The target is an anti-anti-sigma factor from an unclassified Prevotella.

Target sequence: MENDFTIRLEGTTLYIYLGYELTSQNAPELQEALQQYRSQNITKMVFDATDLVYISSLGLRVVTYTYRKFGNSPKIEFVNCDKKIHEIFEITGFTNLINFVEDKARKEQSGVTDIKLQRKLNQLHQQQIDYFAANNDVVMYQMKLGQEDDD

Starting binder: SEEEEEEEEENLKKLQKLANELKDVIKNSDDEEEIYEKLDKFFTHMFKHDVPHSFDAVLSIRKEAKGNKVAQRLFKEVFQKIIIDEDFEFRSQ

The two are predicted to dock like this:
């Protein structure tokens, strides 16, 4: 699933669902999509991070692009952000510019099944294992067991 | 592709090397110039190549820096410089 994000405009607020990950695979498309709203009177951007488990450096840049290029005024909100990802934003200094909120009802309505989220988490963990194995020496096929399923 | 996988592997290996060198310096020194140089190299490589799983290394470095006030200050300073640098982040604009 390459383009997991969605964007919805209601009034002057953009609602952005981030899906499971924001990486080089989808961050450029998200940035392009957000640029299409630059001429509109957007006063708030709400990033739904309820299912977000991974962000890359390019993904982080999309957030900084939103802050800097979309104008100085839109309020930025992150909903249900994972603690590890929130810590990354803390060390950037952007936490003073971003409102992090918890929405328990949204978490309960995360009807993207636990199975889908668990599959994505397993994929991310396998990618890490593969890179560590390659980094340590010869890549071992045992490190790529059942989670390397390519038809 | 095989070339893409080999390039990603090399980028990850280099990032790990840079992270280890940086943590070693942070452990043993308060030398601002050396710490700044190592931080700059690490974050530049990380962002230039969008290295996968790089924030695990970032958090590990931050943890190492907790015992070193010079490293704590420079860590934040260099990280912010690179992620908000207009030329680095938005060259094609």
């Amino acid at each position: 699933m390459e383009n997991d994000f969605t964007i919805r405009l209601e009034g002057t607020t953009l609602y952005i669902y981030l899906g499971y990950e924001l990486t080089s695979q989808n961050a450029p498309e998200l940035q392009e999509a957000l640029q299409q709203y630059r001429s509109q009177n957007i006063t708030k951007m709400v990033f739904d991070a309820t299912d977000l488990v991974y962000i890359s450096s390019l993904g982080l840049r999309v957030v900084t692009y939103t802050y800097r290029k979309f104008g100085n005024s839109p309020k930025i909100e992150f909903v249900n952000c994972d603690k590890k990802i929130h810590e990354i934003f803390e060390i950037t200094g952007f936490t003073n510019l971003i409102n992090f909120v918890e929405d328990k009802a949204r978490k309960e309505q995360s009807g993207v099944t636990d199975i889908k989220l668990q599959r994505k988490l397993n994929q991310l963990h396998q990618q890490q294992i593969d890179y560590f194995a390659a980094n340590n020496d010869v890549v071992m096929y045992q490190m790529k067991l059942g989670q390397e399923d390519d038809d | 592709s095989e070339e893409e996988e080999e390039e990603e592997e090399e980028n990850l290996k280099k990032l790990q090397k840079l992270a280890n060198e940086l943590k070693d310096v942070i452990k043993n020194s308060d030398d601002e110039e050396e710490i700044y140089e190592k931080l700059d190299k690490f974050f530049t490589h990380m962002f230039k190549h969008d290295v996968p799983h790089s924030f695990d290394a970032v958090l590990s470095i931050r943890k190492e820096a907790k015992g070193n006030k010079v490293a704590q200050r420079l860590f934040k300073e260099v990280f912010q410089k690179i992620i908000i640098d207009e030329d680095f982040e938005f060259r094609s604009q």

All structures and effects on binding described here were computed, and none was measured.

## Mutant 1

Gln16 to Tyr with Phe79 to Tyr was predicted to bind less well than the starting design, the initial reference. Gln16 had rested against target Phe132, and Phe79, in the binder's fourth helix, against target Leu60, Ile91 and Thr92. The mutant could not be placed reliably. A hydroxyl may be unwelcome on that largely nonpolar patch, though either substitution could be responsible.

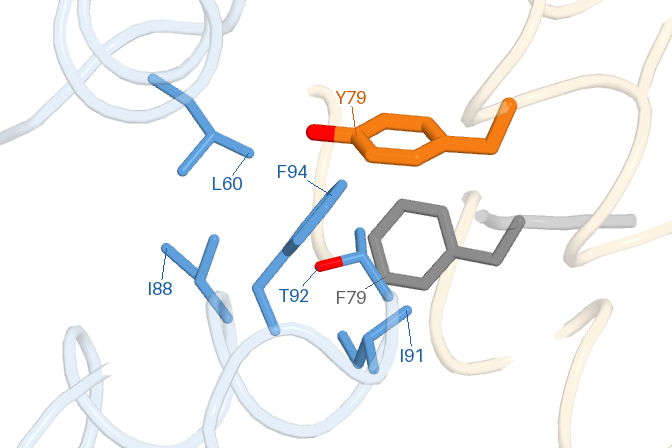
Phe79 to Tyr near target Leu60, Ile91 and Thr92, with the old side chain gray, the new one orange and target residues blue. Here and below, any dashes link polar atoms that lie close in one sampled model; the text goes by what most predictions agree on, which may be fewer bonds.

## Mutant 2

In terms of predicted binding, combining Phe55 to Tyr, Phe75 to Gly and Glu86 to Ser was a large step backward. Phe55, in the third helix, had lain against target Ser56, Ser57, Leu60 and Ile88. Phe75 had covered target Ile91, while Glu86 only grazed target Arg68. No dependable pose emerged, plausibly because one hydrophobic contact gained a polar group and another lost its side chain.

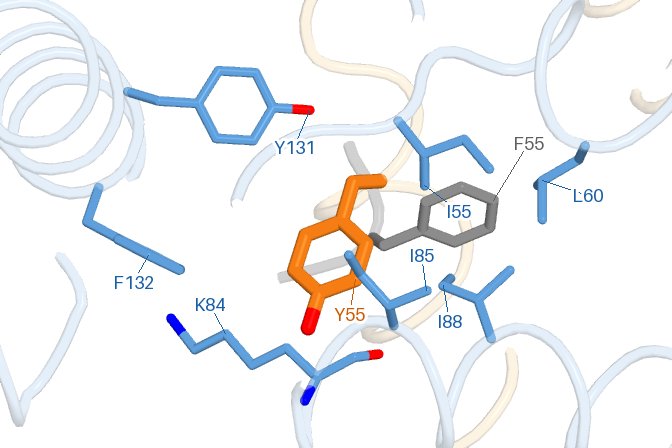
Phe55 to Tyr, with target Ile55, Leu60, Lys84 and Ile88.

## Mutant 3

The mutant with Glu10 to Lys and Gln80 to Ala was modelled as engaging the target about as strongly as the reference, which was kept. Position 10 made no lasting contact either way. Alanine gave up Gln80's hydrogen bond to the backbone of target Thr92. The pose shifted, taking binder Ile83 and Ile84 off target Phe94 and bringing binder Val58 onto target Ile91. The hydrogen bond therefore seemed dispensable.

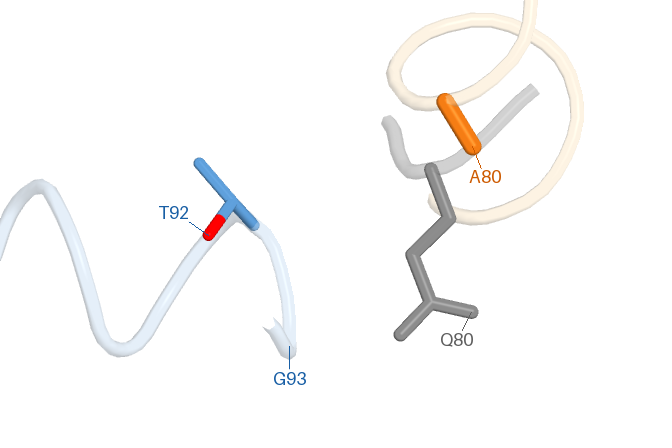
Gln80 to Ala beside target Thr92 and Gly93.

## Mutant 4

For Asp24 to Lys, Pro52 to Arg and Ser60 to Asn, the computed result was a gain in binding, and this became the reference. Pro52, in the loop before the third helix, had only brushed target Tyr54. Arginine lay against that ring, formed a salt bridge with target Glu21 and hydrogen-bonded to target Gln127. Positions 24 and 60 had no persistent contacts, so the long, positive side chain at 52 is the likeliest cause, though it was not tested alone.

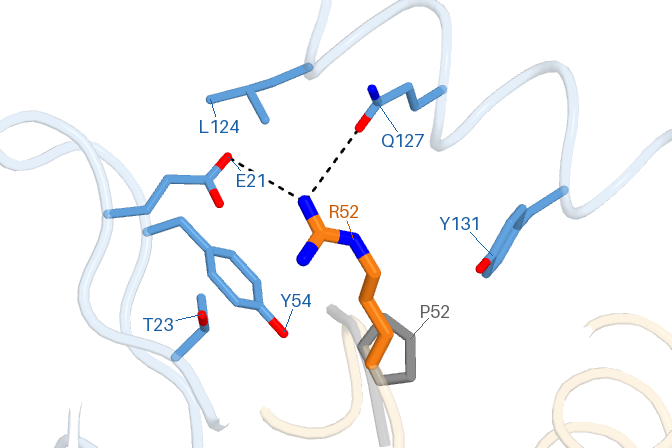
Pro52 to Arg, with target Glu21, Tyr54 and Gln127.

## Mutant 5

Phe75 to Lys with Phe79 to Ile was a major setback for predicted binding, leaving no trustworthy pose. Both rings had projected from the fourth helix onto target Ile91, with Phe79 also reaching target Leu60 and Thr92. A charged lysine and a shorter, branched isoleucine were probably poor cover for this hydrophobic surface.

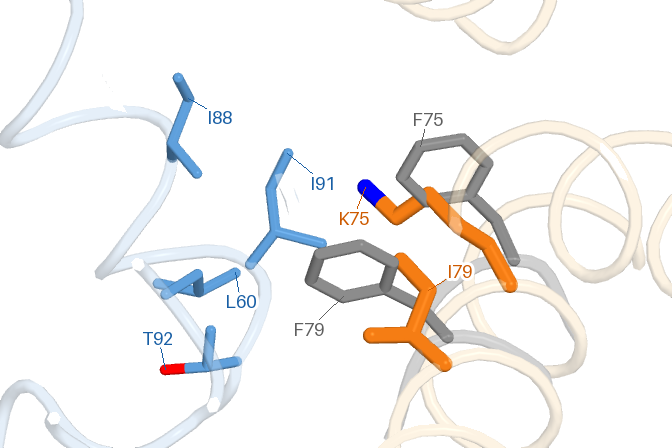
Phe79 to Ile and Phe75 to Lys, laid onto the reference pose near target Leu60, Ile91 and Thr92.

## Mutant 6

The mutant carrying Phe47 to Pro, Phe55 to Leu, Phe75 to Tyr and Asp85 to Glu was expected to engage the target far less strongly than the reference. Phe47 had leaned on target Ser57 and Arg61, Phe55 on the patch around target Leu60 and Ile88, and Phe75 on target Ile91. Asp85 had bonded to target Arg61 through its backbone. Proline could well have disrupted the second helix, but without a reliable pose the four effects cannot be separated.

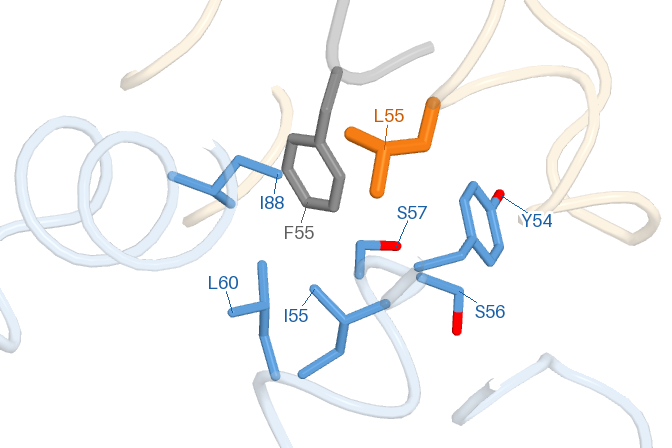
Phe55 to Leu, with target Ile55, Ser56, Ser57, Leu60 and Ile88.

## Mutant 7

With Phe47 to Thr, Asp50 to Ala and Phe79 to Met, the computed result was a large loss, and the placement was uncertain. In the reference, the loop residue Asp50 hydrogen-bonded to the backbone of target Ser24, Ser57 and Leu58, and to target Ser56. A carboxylate is well suited to capping exposed amides at the start of a helix, as here, and alanine cannot do so. Replacing the two rings may have added to the damage.

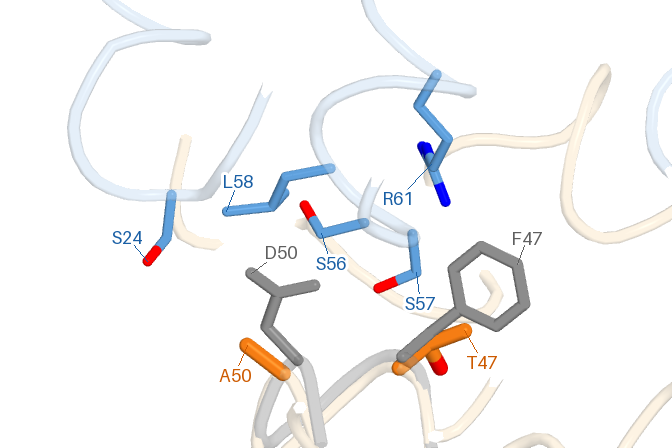
Asp50 to Ala and Phe47 to Thr, laid onto the reference pose near target Ser24, Ser56, Ser57, Leu58 and Arg61.

## Mutant 8

For predicted binding, the combination of Phe47 to Ser, Lys76 to Trp and Ile83 to Gln fell far behind the reference. Ile83 had sat against target Thr64 and Thr92, and Lys76 had scarcely reached target Ile91. No convincing pose remained. Polar replacements at 47 and 83 presumably weakened the packing, and the bulky tryptophan may not have fitted.

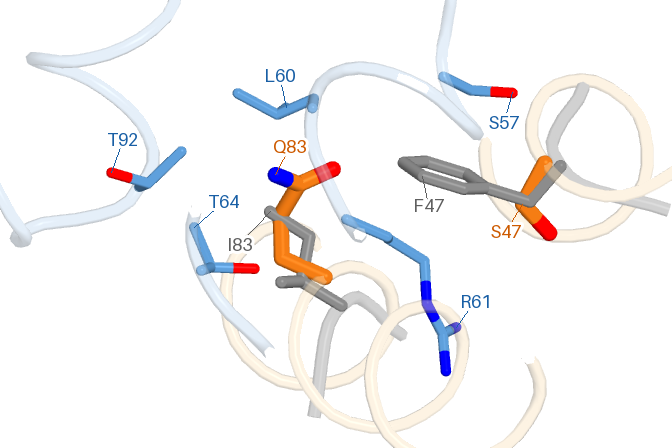
Ile83 to Gln and Phe47 to Ser, laid onto the reference pose near target Ser57, Arg61, Thr64 and Thr92.

## Mutant 9

The mutant with Arg62 to Lys, Phe79 to Met and Ile83 to Asp was modelled as binding less strongly than the reference. Lys62 stayed on target Ile91 but lost arginine's salt bridge to target Glu87. Met79 kept target Thr92 while releasing Leu60 and Ile91. In the shifted pose, Asp83 formed salt bridges with target Arg61 and Arg68, but these new charge pairs apparently did not make up for what was lost.

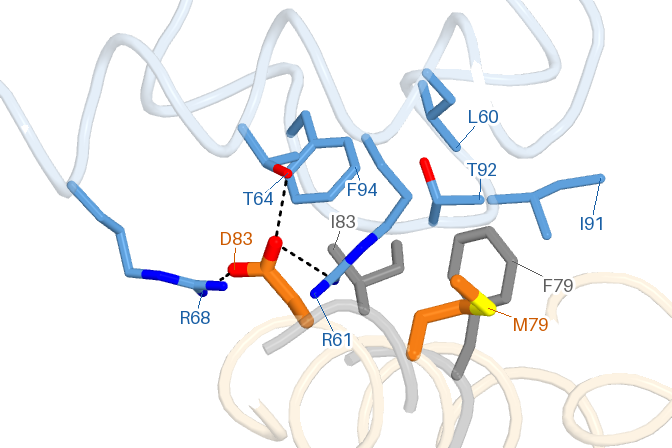
Ile83 to Asp and Phe79 to Met, with target Leu60, Arg61, Arg68, Ile91 and Thr92.

## Mutant 10

Asp50 to Ser, Arg52 to Val and Phe79 to Trp together gave a steep loss in computed binding and no credible pose. Serine is probably too short and too weak an acceptor to replace Asp50's network around target Ser57, and valine cannot pair with target Glu21. Tryptophan may also have crowded the patch at target Leu60 and Ile91.

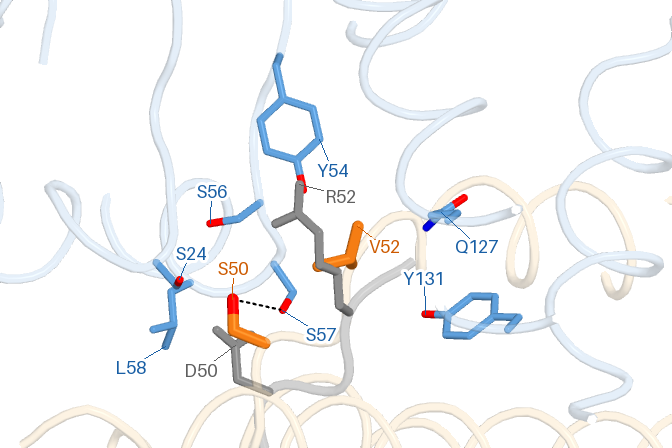
Asp50 to Ser and Arg52 to Val, with target Ser24, Tyr54, Ser56, Ser57 and Gln127.

## Mutant 11

In terms of predicted binding, Glu9 to Lys, Phe47 to Leu and Val58 to Ile amounted to neither a gain nor a loss, and they were not carried forward. Leu47 kept the contact with target Ser57 and exchanged target Arg61 for Leu58. Position 9 stayed out of the interface, and position 58 still only skimmed target Ile91. A sizeable hydrophobic side chain thus seemed sufficient at 47, even without a ring.

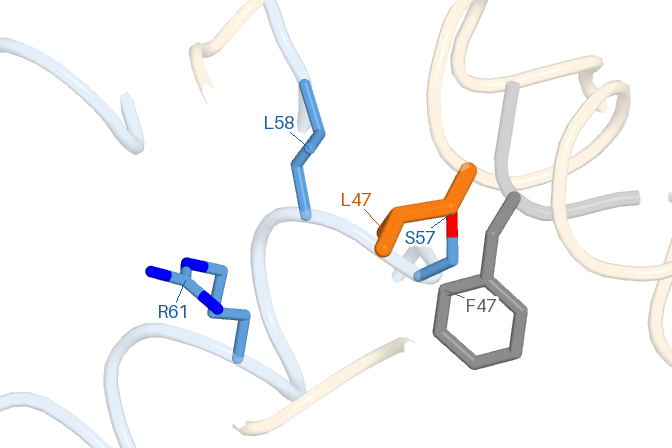
Phe47 to Leu, with target Ser57, Leu58 and Arg61.

## Mutant 12

The mutant with Phe55 to Leu and Lys76 to Arg was predicted to engage the target more strongly, and it became the reference. Leu55 retained target Ile55, Ser56, Leu60 and Ile88, while Arg76 hydrogen-bonded to the backbone of target Ile91. The pose shifted, bringing binder Leu59 onto target Ile88 and Ile91 and the backbone of binder Met46 to target Ser57, although Arg62 lost its salt bridge. The smaller leucine may have let the third helix settle closer, but either substitution could account for the gain. Mutant 6's loss now looked attributable to its other substitutions.

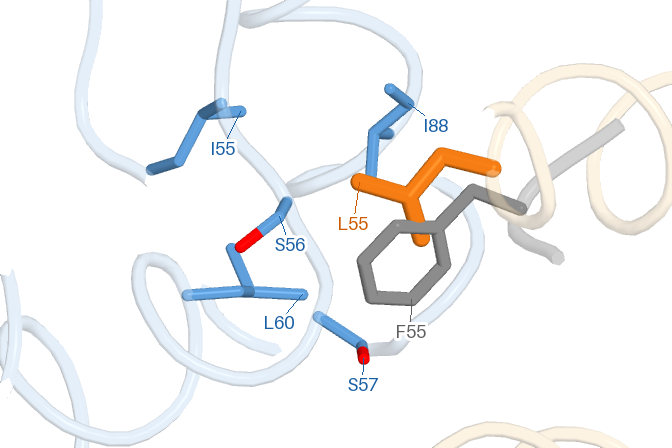
Phe55 to Leu against target Ile55, Ser56, Ser57, Leu60 and Ile88.

## Mutant 13

For Asp56 to Asn, Leu59 to Pro, Phe79 to His and Ile83 to Tyr, the computed result was a severe loss, with no reliable placement. Asparagine removed the charge that had paired with target Lys84, and proline probably distorted the third helix where Leu59 met target Ile88 and Ile91. Phe79 and Ile83 had shared target Leu60 and Phe94, which may suit more polar rings poorly.

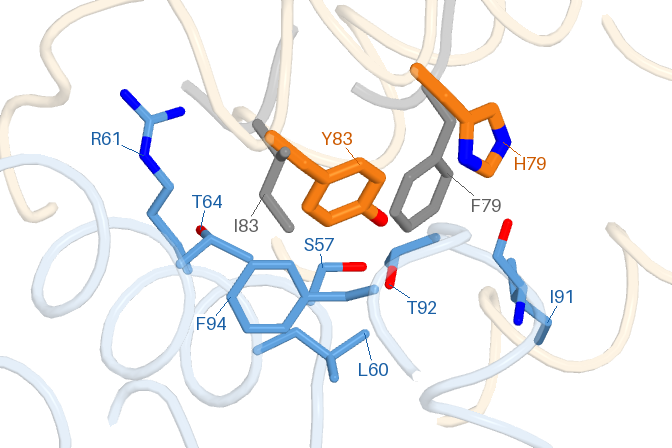
Ile83 to Tyr and Phe79 to His, with target Leu60, Arg61, Thr92 and Phe94.

## Mutant 14

Predicted binding took a step backward with Ala57 to Val, Arg62 to Tyr, Phe79 to Leu and Asp85 to Glu. Position 57 made no stable contact, and Tyr62 still rested on target Ile91. Leu79 touched target Ile91 and Thr92 but no longer Leu60 or Phe94, and Glu85 lost the backbone hydrogen bond to target Arg61. Like methionine, leucine seemed unable to span the patch as phenylalanine did.

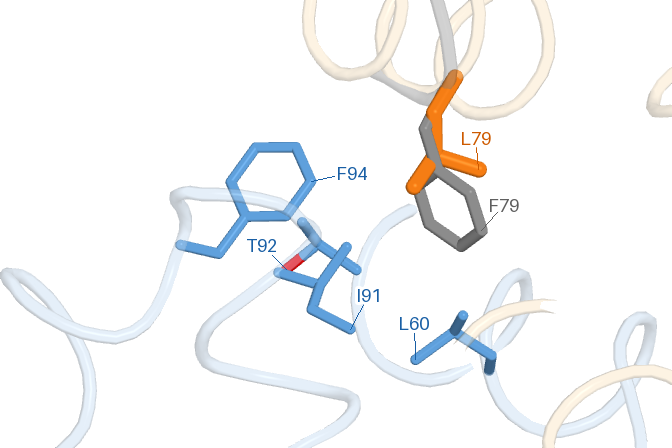
Phe79 to Leu, with target Leu60, Ile91, Thr92 and Phe94.

## Mutant 15

The mutant with Asn20 to Lys, His53 to Gly, Ser54 to Gly and Asp87 to Lys was modelled as binding more strongly, and it became the reference. Gly53 preserved the backbone hydrogen bond to target Tyr54, and the other substituted positions made no lasting contacts. As the pose shifted, binder Asp50 gained a further hydrogen bond to target Ser24, Leu55 reached target Ser57, and Glu89 paired with target Arg61. The glycines may have let the loop adjust, but the substituted residues' own contacts do not explain the gain.

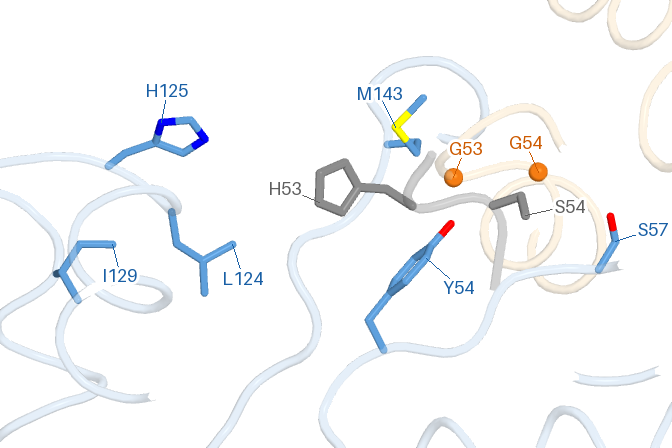
His53 to Gly and Ser54 to Gly, with target Tyr54, Ser57 and Leu124.

## The resulting design

Mutant 15 was the best overall, combining the substitutions of mutants 4, 12 and 15. It had a confidently modelled interface and was predicted to bind far better than the starting design.

Final binder: SEEEEEEEEENLKKLQKLAKELKKVIKNSDDEEEIYEKLDKFFTHMFKHDVRGGLDAVLNIRKEAKGNKVAQRLFREVFQKIIIDEKFEFRSQ

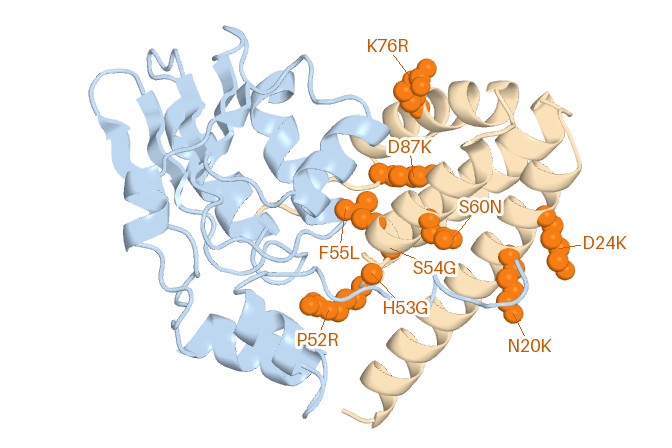
The whole final complex, with the target pale blue, the binder pale orange and side chains that differ from the start as orange spheres.

The predictions favor hydrophobic cover for target Leu60, Ile88, Ile91 and Phe94, supplied by binder Leu55, Leu59, Phe75, Phe79 and Ile83. Every mutant that replaced Phe75, Phe79 or Ile83 fared worse, though always alongside other substitutions. Binder position 47 appears to need a large nonpolar side chain, phenylalanine or leucine, against target Ser57.

Around that core, the predictions favor binder Asp50 at the target backbone near Ser57, a compact glycine at 53 bonding through its backbone to target Tyr54, and complementary charges: binder Arg52 with target Glu21, Asp56 with target Lys84, and Glu89 with target Arg61 and Lys69. They argue against prolines within the contacting helices, removing Asp50's carboxylate, and trading hydrophobic packing for polar groups, even where new salt bridges form.